User: A tryptophan on a helix marks this site on a HicB family antitoxin, from a type II toxin-antitoxin system of Chloroflexota. How does this nanobody meet it?

Target: MNKTLDYYLSLPYTIEIIPDVEEGGYVARVKELRGCMTQAETWEELNLMIEEAKMGWLEVALEYGHPIQEPVGEFVNS

Starting nanobody: QLQLVESGGGLVQAGGSLRLSCTASGFKQLAGWFRQGPGKEREFVASINWRNGNTYYADSVKGRFTISRDNAKNTLYLQMNSLKSEDTAVYYCATSPFLLDDPSDAEWYRYWGKGTRVTVSS

Predicted starting complex, target first:
């Protein structure tokens, strides 16, 4: 069974957020999805932008058959 | 639904100049221009980081074309100078909801205009 966009959107991907000291605002990237990055002026805007970026990245990857890394599940609090 | 509309295409003599515009309801993280000449594959022309204004150009247009944007008008521009017959193409405006490692890679731009035709006559 092929995994769907909704499947990937449900996964606990890691969001790395870096303040942009030169331009102000923030840059965010999805750690497991190479090249999936966005930017925003405010925290509220960043949340919207990173979800849109993730959706767009996954849509392209699914359409063209690019490999999609899943988060490894760093829940092993051991 | 994001809508992008190009304008400013037309017939121009070689050596001439032309300015393309693209209006949208809202540009995303990266905006750019691509073109497709007769019998050719679509190729990258230029792109701009919408937030900070950093620009990227194909080698074939460096020094002749200038990409710019006007945030207040939600408009992307392409100033084309020193036009050559090989610049004849349909020019497409595009935007991506995320930044790209390679801004020249068309498959990663999610939103596209319908194109405006530029013909450079000798």
């Amino acid at each position: 069974m092929n995994k769907t966009l909704d499947y990937y959107l449900s996964l606990p991907y890691t969001i790395e957020i870096i303040p942009d000291v030169e331009e102000g605002g923030y840059v965010a990237r999805v750690k497991e999805l190479r090249g999936c990055m966005t930017q925003a002026e405010t925290w509220e805007e960043l949340n919207l932008m990173i979800e849109e970026a993730k959706m767009g990245w996954l849509e392209v990857a699914l359409e063209y058959g690019h490999p999609i890394q899943e988060p490894v599940g760093e829940f092993v609090n051991s | 639904q994001l809508q992008l509309v190009e304008s400013g295409g037309g017939l121009v003599q070689a050596g001439g100049s032309l300015r393309l515009s693209c209006t949208a309801s809202g540009f995303k993280q990266l905006a750019g221009w691509f073109r497709q000449g007769p019998g050719k594959e679509r190729e990258f022309v230029a792109s701009i980081n919408w937030r900070n204004g950093n620009t990227y150009y194909a080698d074939s247009v460096k020094g002749r074309f200038t990409i710019s944007r006007d945030n207040a008008k939600n408009t992307l521009y392409l100033q084309m100078n020193s036009l050559k017959s090989e610049d004849t193409a349909v020019y497409y405006c595009a935007t991506s909801p995320f930044l790209l490692d390679d801004p020249s890679d068309a498959e990663w731009y999610r939103y596209w205009g319908k194109g405006t035709r530029v013909t450079v006559s000798s």

Reply: The binder's F98 and W108 both rest against that tryptophan, target W57. Binder L99 pairs backbones with M37 on a target strand, and binder Q29 hydrogen-bonds to the strand's T38 and Q39. Numbering is sequential along each chain, not by an antibody scheme. All structures and binding effects here are computed estimates, plausible but unmeasured. Each mutant is built on and compared with the reference, the best design so far.

User: What do Q29→Y and W108→F do?

Reply: Predicted binding is reduced. In the reference, Q29 bonds to the target strand and W108 covers target W57, V60 and H66. The mutant cannot be placed reliably, so its contacts are unknown, and either substitution could be responsible.

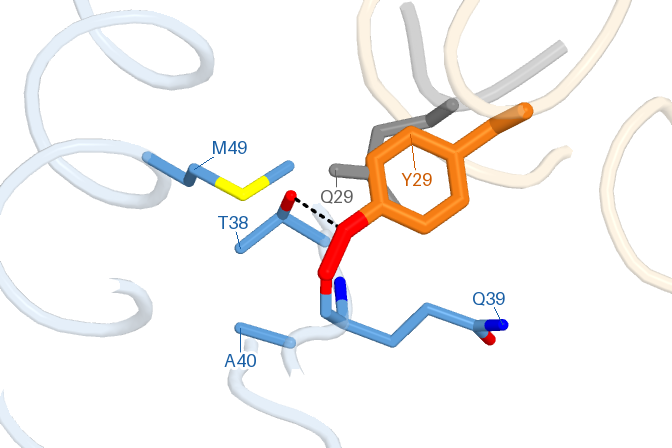
Q29→Y is shown near target T38 and Q39, with the old side chain gray, the new one orange and target residues blue. Dashes in these pictures mark polar contacts in a single prediction; only those that persist from model to model count as bonds in the text.

User: And Q29→Y with R110→Y?

Reply: This mutant also scores below the reference, with no dependable pose. Tyrosine lacks the charge for R110's salt bridge to target E59. Both mutants share Q29→Y, so a bulky ring may fit poorly beside the strand, though neither isolates it.

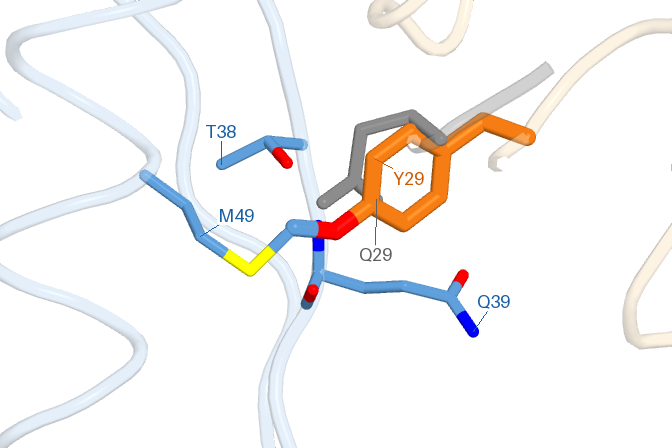
Q29→Y appears with target T38, Q39 and M49.

User: What about R51→K, P97→D and D101→E?

Reply: Predicted binding is improved, and all three enter the reference. Binder position 51 trades salt bridges with target D20 and E41 for one with E45, plus contact with M49. Position 101 switches its salt bridge from target R34 to target R29. Binder D97 touches target G56 but lies near the like charges of E52 and E59. The new pairings may outweigh that repulsion, but the effects cannot be separated.

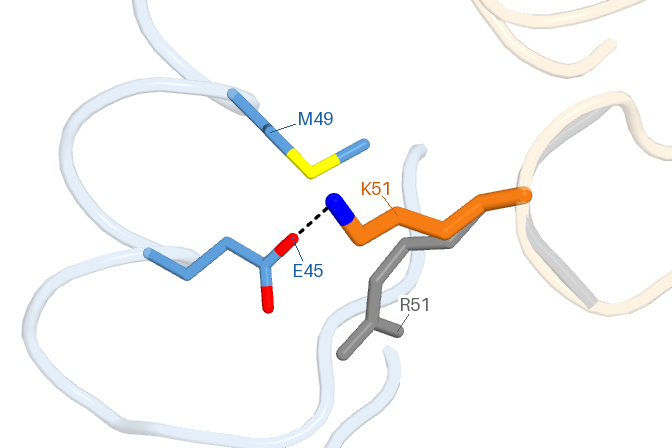
R51→K is shown with target E45 and M49, the old binder overlaid on the new pose.

User: How do Q29→I and N54→Y fare?

Reply: Predicted binding is essentially unchanged, so neither is kept. Isoleucine gives up hydrogen bonds to target T38 and the M49 backbone but still lies against M49. Binder position 54 goes from grazing target E23 to having no regular partner. Binder E107 regains contact with target Y64 and H66, which may offset the lost bonds.

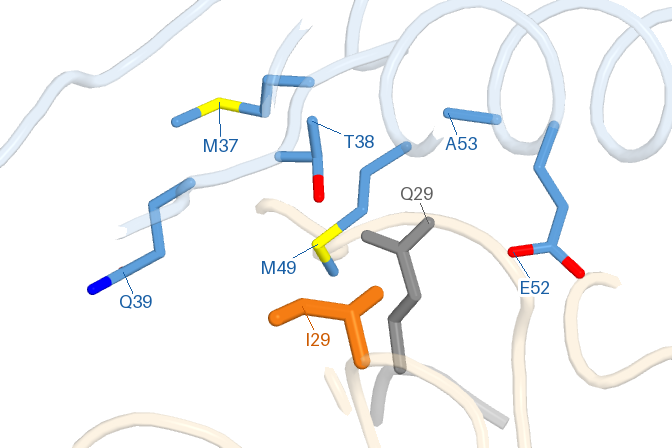
Q29→I is drawn among target T38, Q39 and M49.

User: What happens with L100→I and E101→K?

Reply: The mutant is predicted to bind more weakly, and its placement is uncertain. L100 only brushes target G35 and M37, whereas E101 pairs with target R29. Putting a positive charge opposite that arginine is the likelier cause.

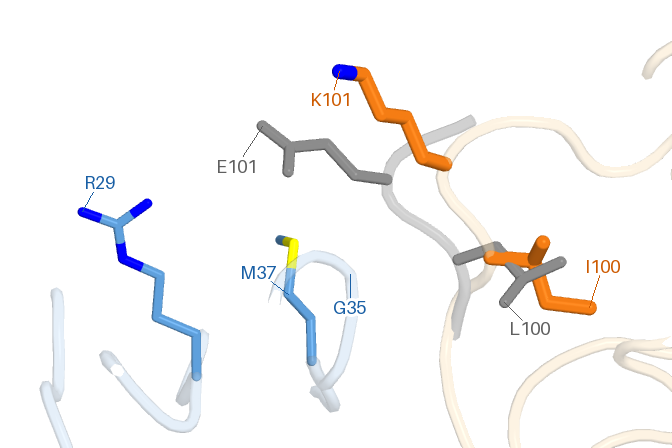
E101→K and L100→I appear with target R29, G35 and M37.

User: And F98→Y, L99→K and R110→G?

Reply: Predicted binding is much weaker, and no trustworthy pose emerges. In the reference, F98 sits against target C36, A53, G56 and W57, L99 lies along the strand, and R110 reaches target V60 and E63. Lysine may put a charge where leucine packs, and glycine removes the arginine side chain entirely, but no single substitution can be blamed.

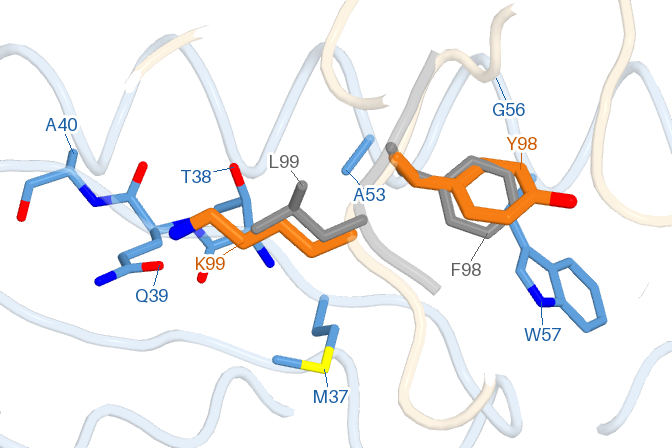
F98→Y and L99→K are overlaid on the reference pose near target M37, Q39 and W57.

User: What about F98→Y with L99→N and E101→Q?

Reply: This scores far below the reference, again without a settled pose. Asparagine offers less nonpolar surface to target M37, and glutamine cannot form the salt bridge to target R29. Both mutants carrying Y98 also make position 99 polar, so they say little about the tyrosine itself.

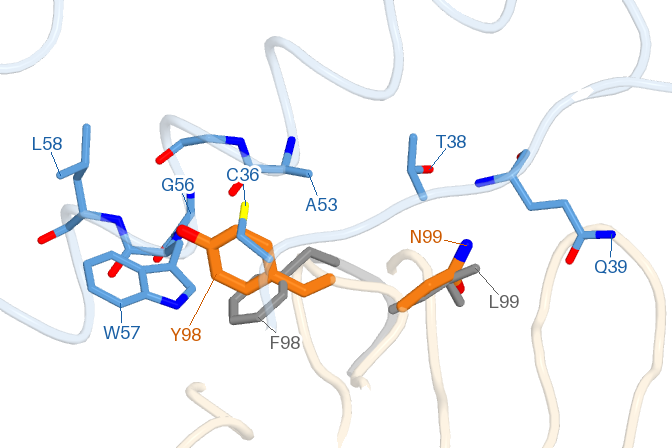
F98→Y and L99→N are laid onto the reference pose beside target C36, T38 and W57.

User: What do S96→T and L100→P do?

Reply: Predicted binding is greatly improved, and both join the reference. Their own contacts do not explain it: position 96 has no lasting partner before or after, and P100 merely skims target G35. Elsewhere, binder Q29 and K51 shift from target M49 toward the strand at T38 and Q39. Proline and branched threonine both restrict the backbone, so they may hold the loop in a suitable shape.

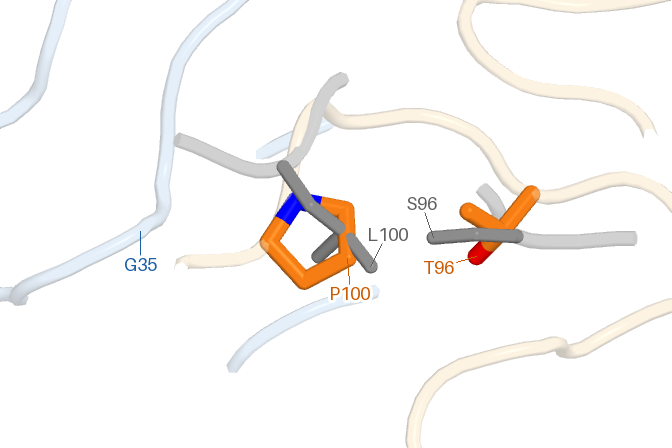
L100→P and S96→T are shown with target G35.

User: How about K51→F, F98→A and D105→A?

Reply: The combination is computed to be strongly unfavorable, leaving the pose unresolved. Alanine cannot fill the space F98 occupies against target A53, G56 and W57, a plausible cause. K51 lies against target Q39 and may matter too, while D105 has no consistent contact.

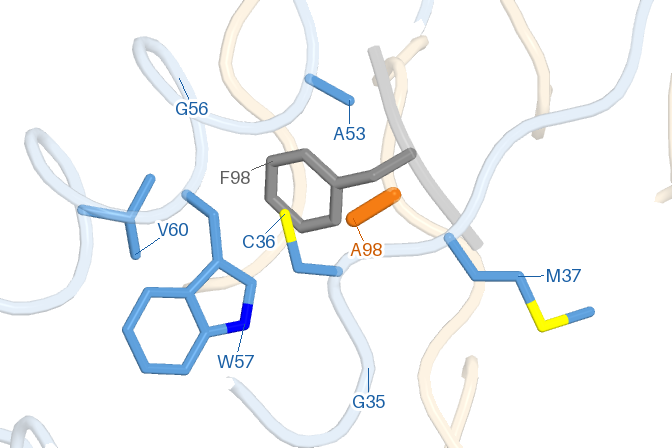
F98→A is overlaid on the reference pose by target A53, G56 and W57.

User: And F98→Y with P103→V?

Reply: This mutant is predicted to bind more tightly and becomes the reference. Tyrosine keeps the ring against target A53, G56 and W57 and adds C36, while binder Q29 gains a hydrogen bond to target Q39. Position 103 makes no steady contact either way, though it could act through the loop's shape. Since tyrosine fits here, the earlier Y98 mutants probably suffer from their other substitutions.

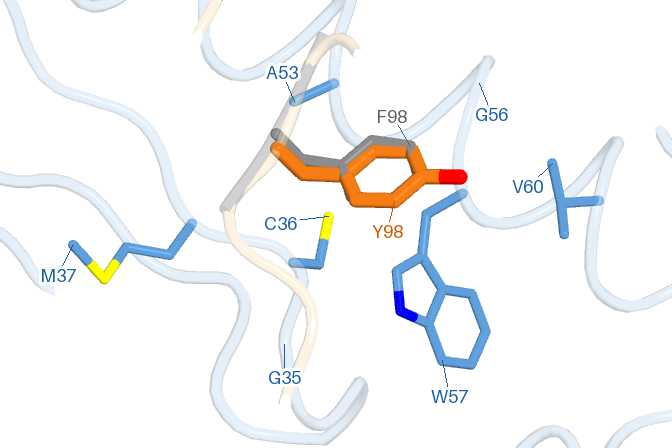
F98→Y is drawn with target C36, A53, G56 and W57.

User: What comes of P100→A and R110→K?

Reply: Predicted binding is sharply reduced. A100 gains a backbone hydrogen bond to target G35, and K110 keeps target E59 and V60 while losing G56. Binder Q29 also drops a hydrogen bond to target Q39. These modest changes hardly explain so large a fall, which may reflect the loss of proline's stiffness.

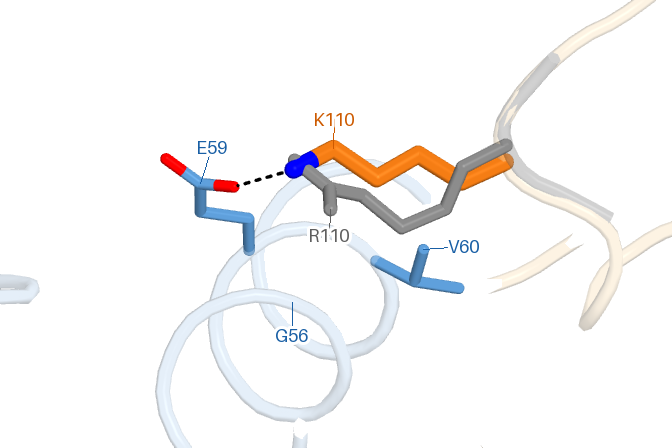
R110→K appears beside target G56, E59 and V60.

User: What about N52→H and W108→S?

Reply: The pair scores below the reference. Histidine retains contact with target E23 and adds packing and a hydrogen bond at Q39. Serine, however, scarcely reaches target V60, where tryptophan spans W57, V60, A61 and H66. Losing that broad surface probably outweighs the gain.

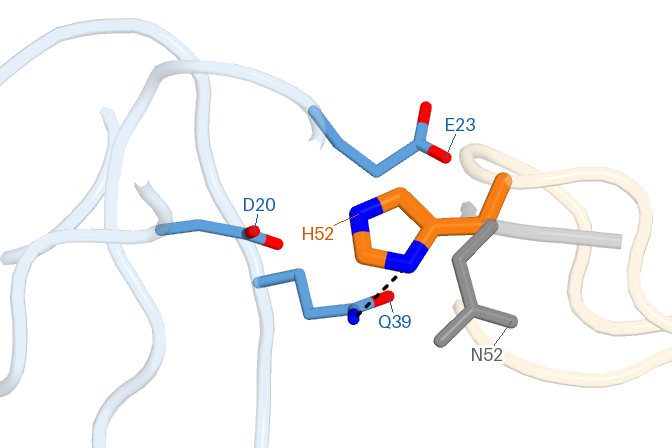
N52→H is shown with target D20, E23 and Q39.

User: And Q29→H with K51→G?

Reply: Predicted binding is far weaker, with no reliable placement. Both original residues meet target Q39, Q29 through hydrogen bonds and K51 through packing. Changing them together may loosen the hold on that part of the strand.

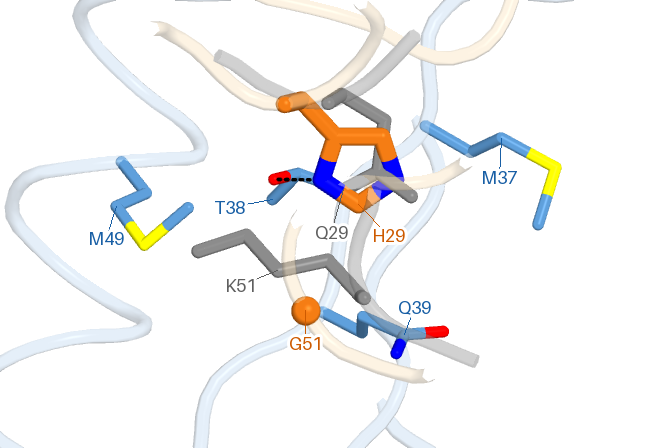
Q29→H and K51→G are drawn near target T38 and Q39.

User: How do Q29→V, L99→F and R110→D fare?

Reply: They are computed to be highly unfavorable, and the pose is uncertain. Valine cannot make Q29's side-chain hydrogen bonds, phenylalanine may crowd the backbone pairing with target M37, and aspartate would face target E59 with a like charge. Any of these could contribute.

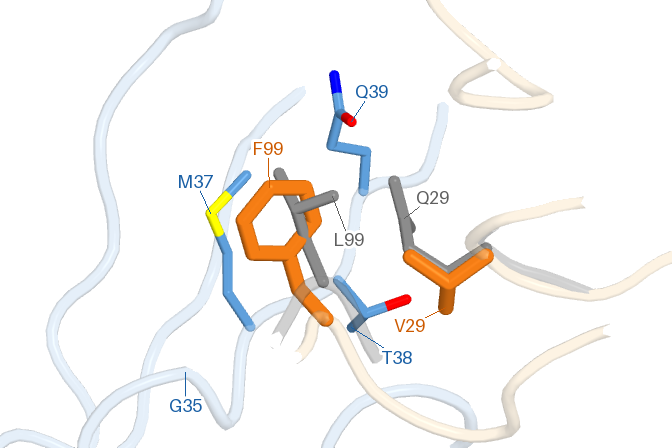
Q29→V and L99→F are laid onto the reference pose along target M37, T38 and Q39.

User: What do Y98→A and E107→R do?

Reply: The mutant scores far below the reference and cannot be positioned with confidence. It removes the ring beside target W57 and replaces the glutamate that touches target Y64 and hydrogen-bonds to H66. Both mutants with A98 fare badly, suggesting that the ring matters, although each carries other changes.

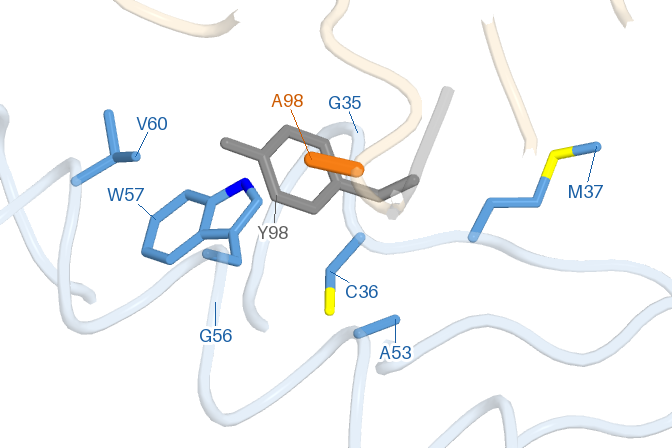
Y98→A is overlaid on the reference pose near target C36, A53, G56 and W57.

User: And K51→F with W108→Y?

Reply: Predicted binding is greatly reduced, with no clear pose. Tyrosine may be too small to cover target W57, V60, A61 and H66 as tryptophan does. Yet K51→F, beside target Q39, appears in another poorly scoring mutant, so the cause remains ambiguous.

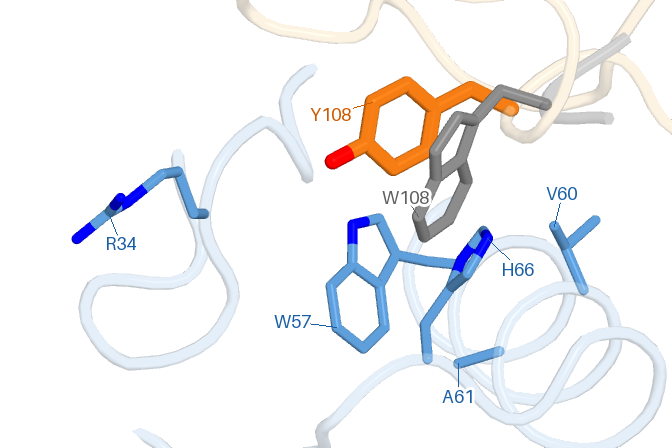
W108→Y is shown with target W57, V60, A61 and H66.

User: What about D97→P and E101→D?

Reply: This mutant is predicted to bind more weakly. Proline removes a like charge near target E52 and rests against it, but binder K28 loses its salt bridge to that residue. The shorter D101 still touches target R34 without forming a salt bridge. Those losses may outweigh a new bridge from binder K51 to target E45 and added packing by binder F27.

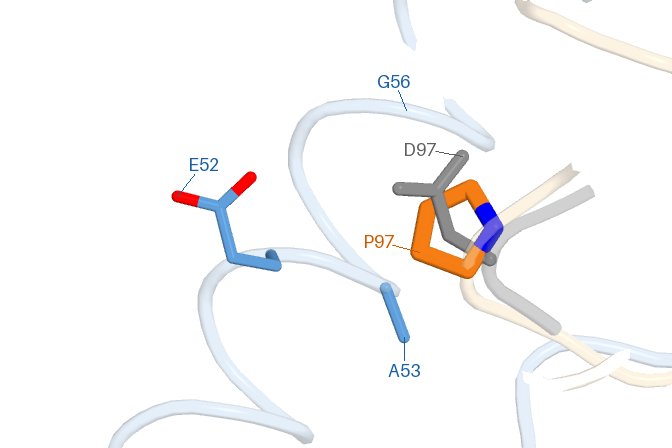
D97→P appears with target E52, A53 and G56.

User: Which design comes out best overall?

Reply: It is the reference carrying R51→K, S96→T, P97→D, F98→Y, L100→P, D101→E and P103→V. Its predicted binding is much stronger than the starting nanobody's, and its interface is modelled with confidence.

Final nanobody: QLQLVESGGGLVQAGGSLRLSCTASGFKQLAGWFRQGPGKEREFVASINWKNGNTYYADSVKGRFTISRDNAKNTLYLQMNSLKSEDTAVYYCATTDYLPEDVSDAEWYRYWGKGTRVTVSS

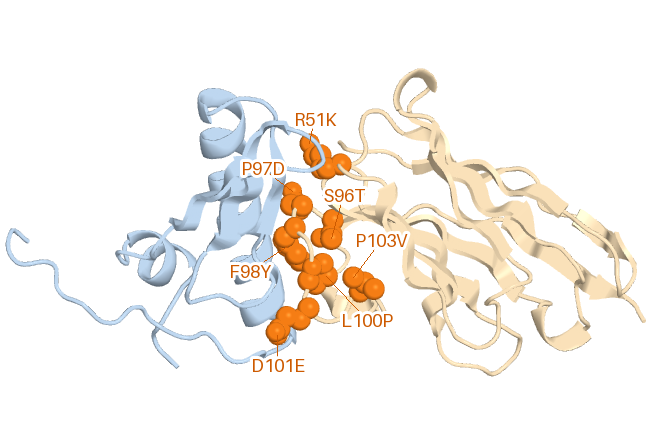
The whole final complex shows the target in pale blue and the binder in pale orange, with side chains that differ from the start as orange spheres.

User: What does this target want from a binder?

Reply: The substitutions come in groups, so each preference is an inference. Against the target helix around W57, the predictions favor an aromatic ring at binder position 98 and tryptophan at 108. Along the strand, they favor leucine at 99, pairing backbones with target M37, and glutamine at 29, bonding to target T38 and Q39, although isoleucine is tolerated there in one mutant. Binder T96 and P100 are favored together, perhaps for shaping the loop.

Around that core, the favored design matches charges: binder K28 with target E52, binder E101 with target R34, and binder R110 with target E59. It also keeps binder K51 against target Q39 and binder E107 bonded to target H66.

The predictions argue against shrinking binder positions 98 or 108, putting polar or bulkier residues at 99, replacing K51 with phenylalanine or glycine, and reversing the charges at 101 or 110. They also suggest that an added hydrogen bond need not repay the loss of broad packing or a restrained loop.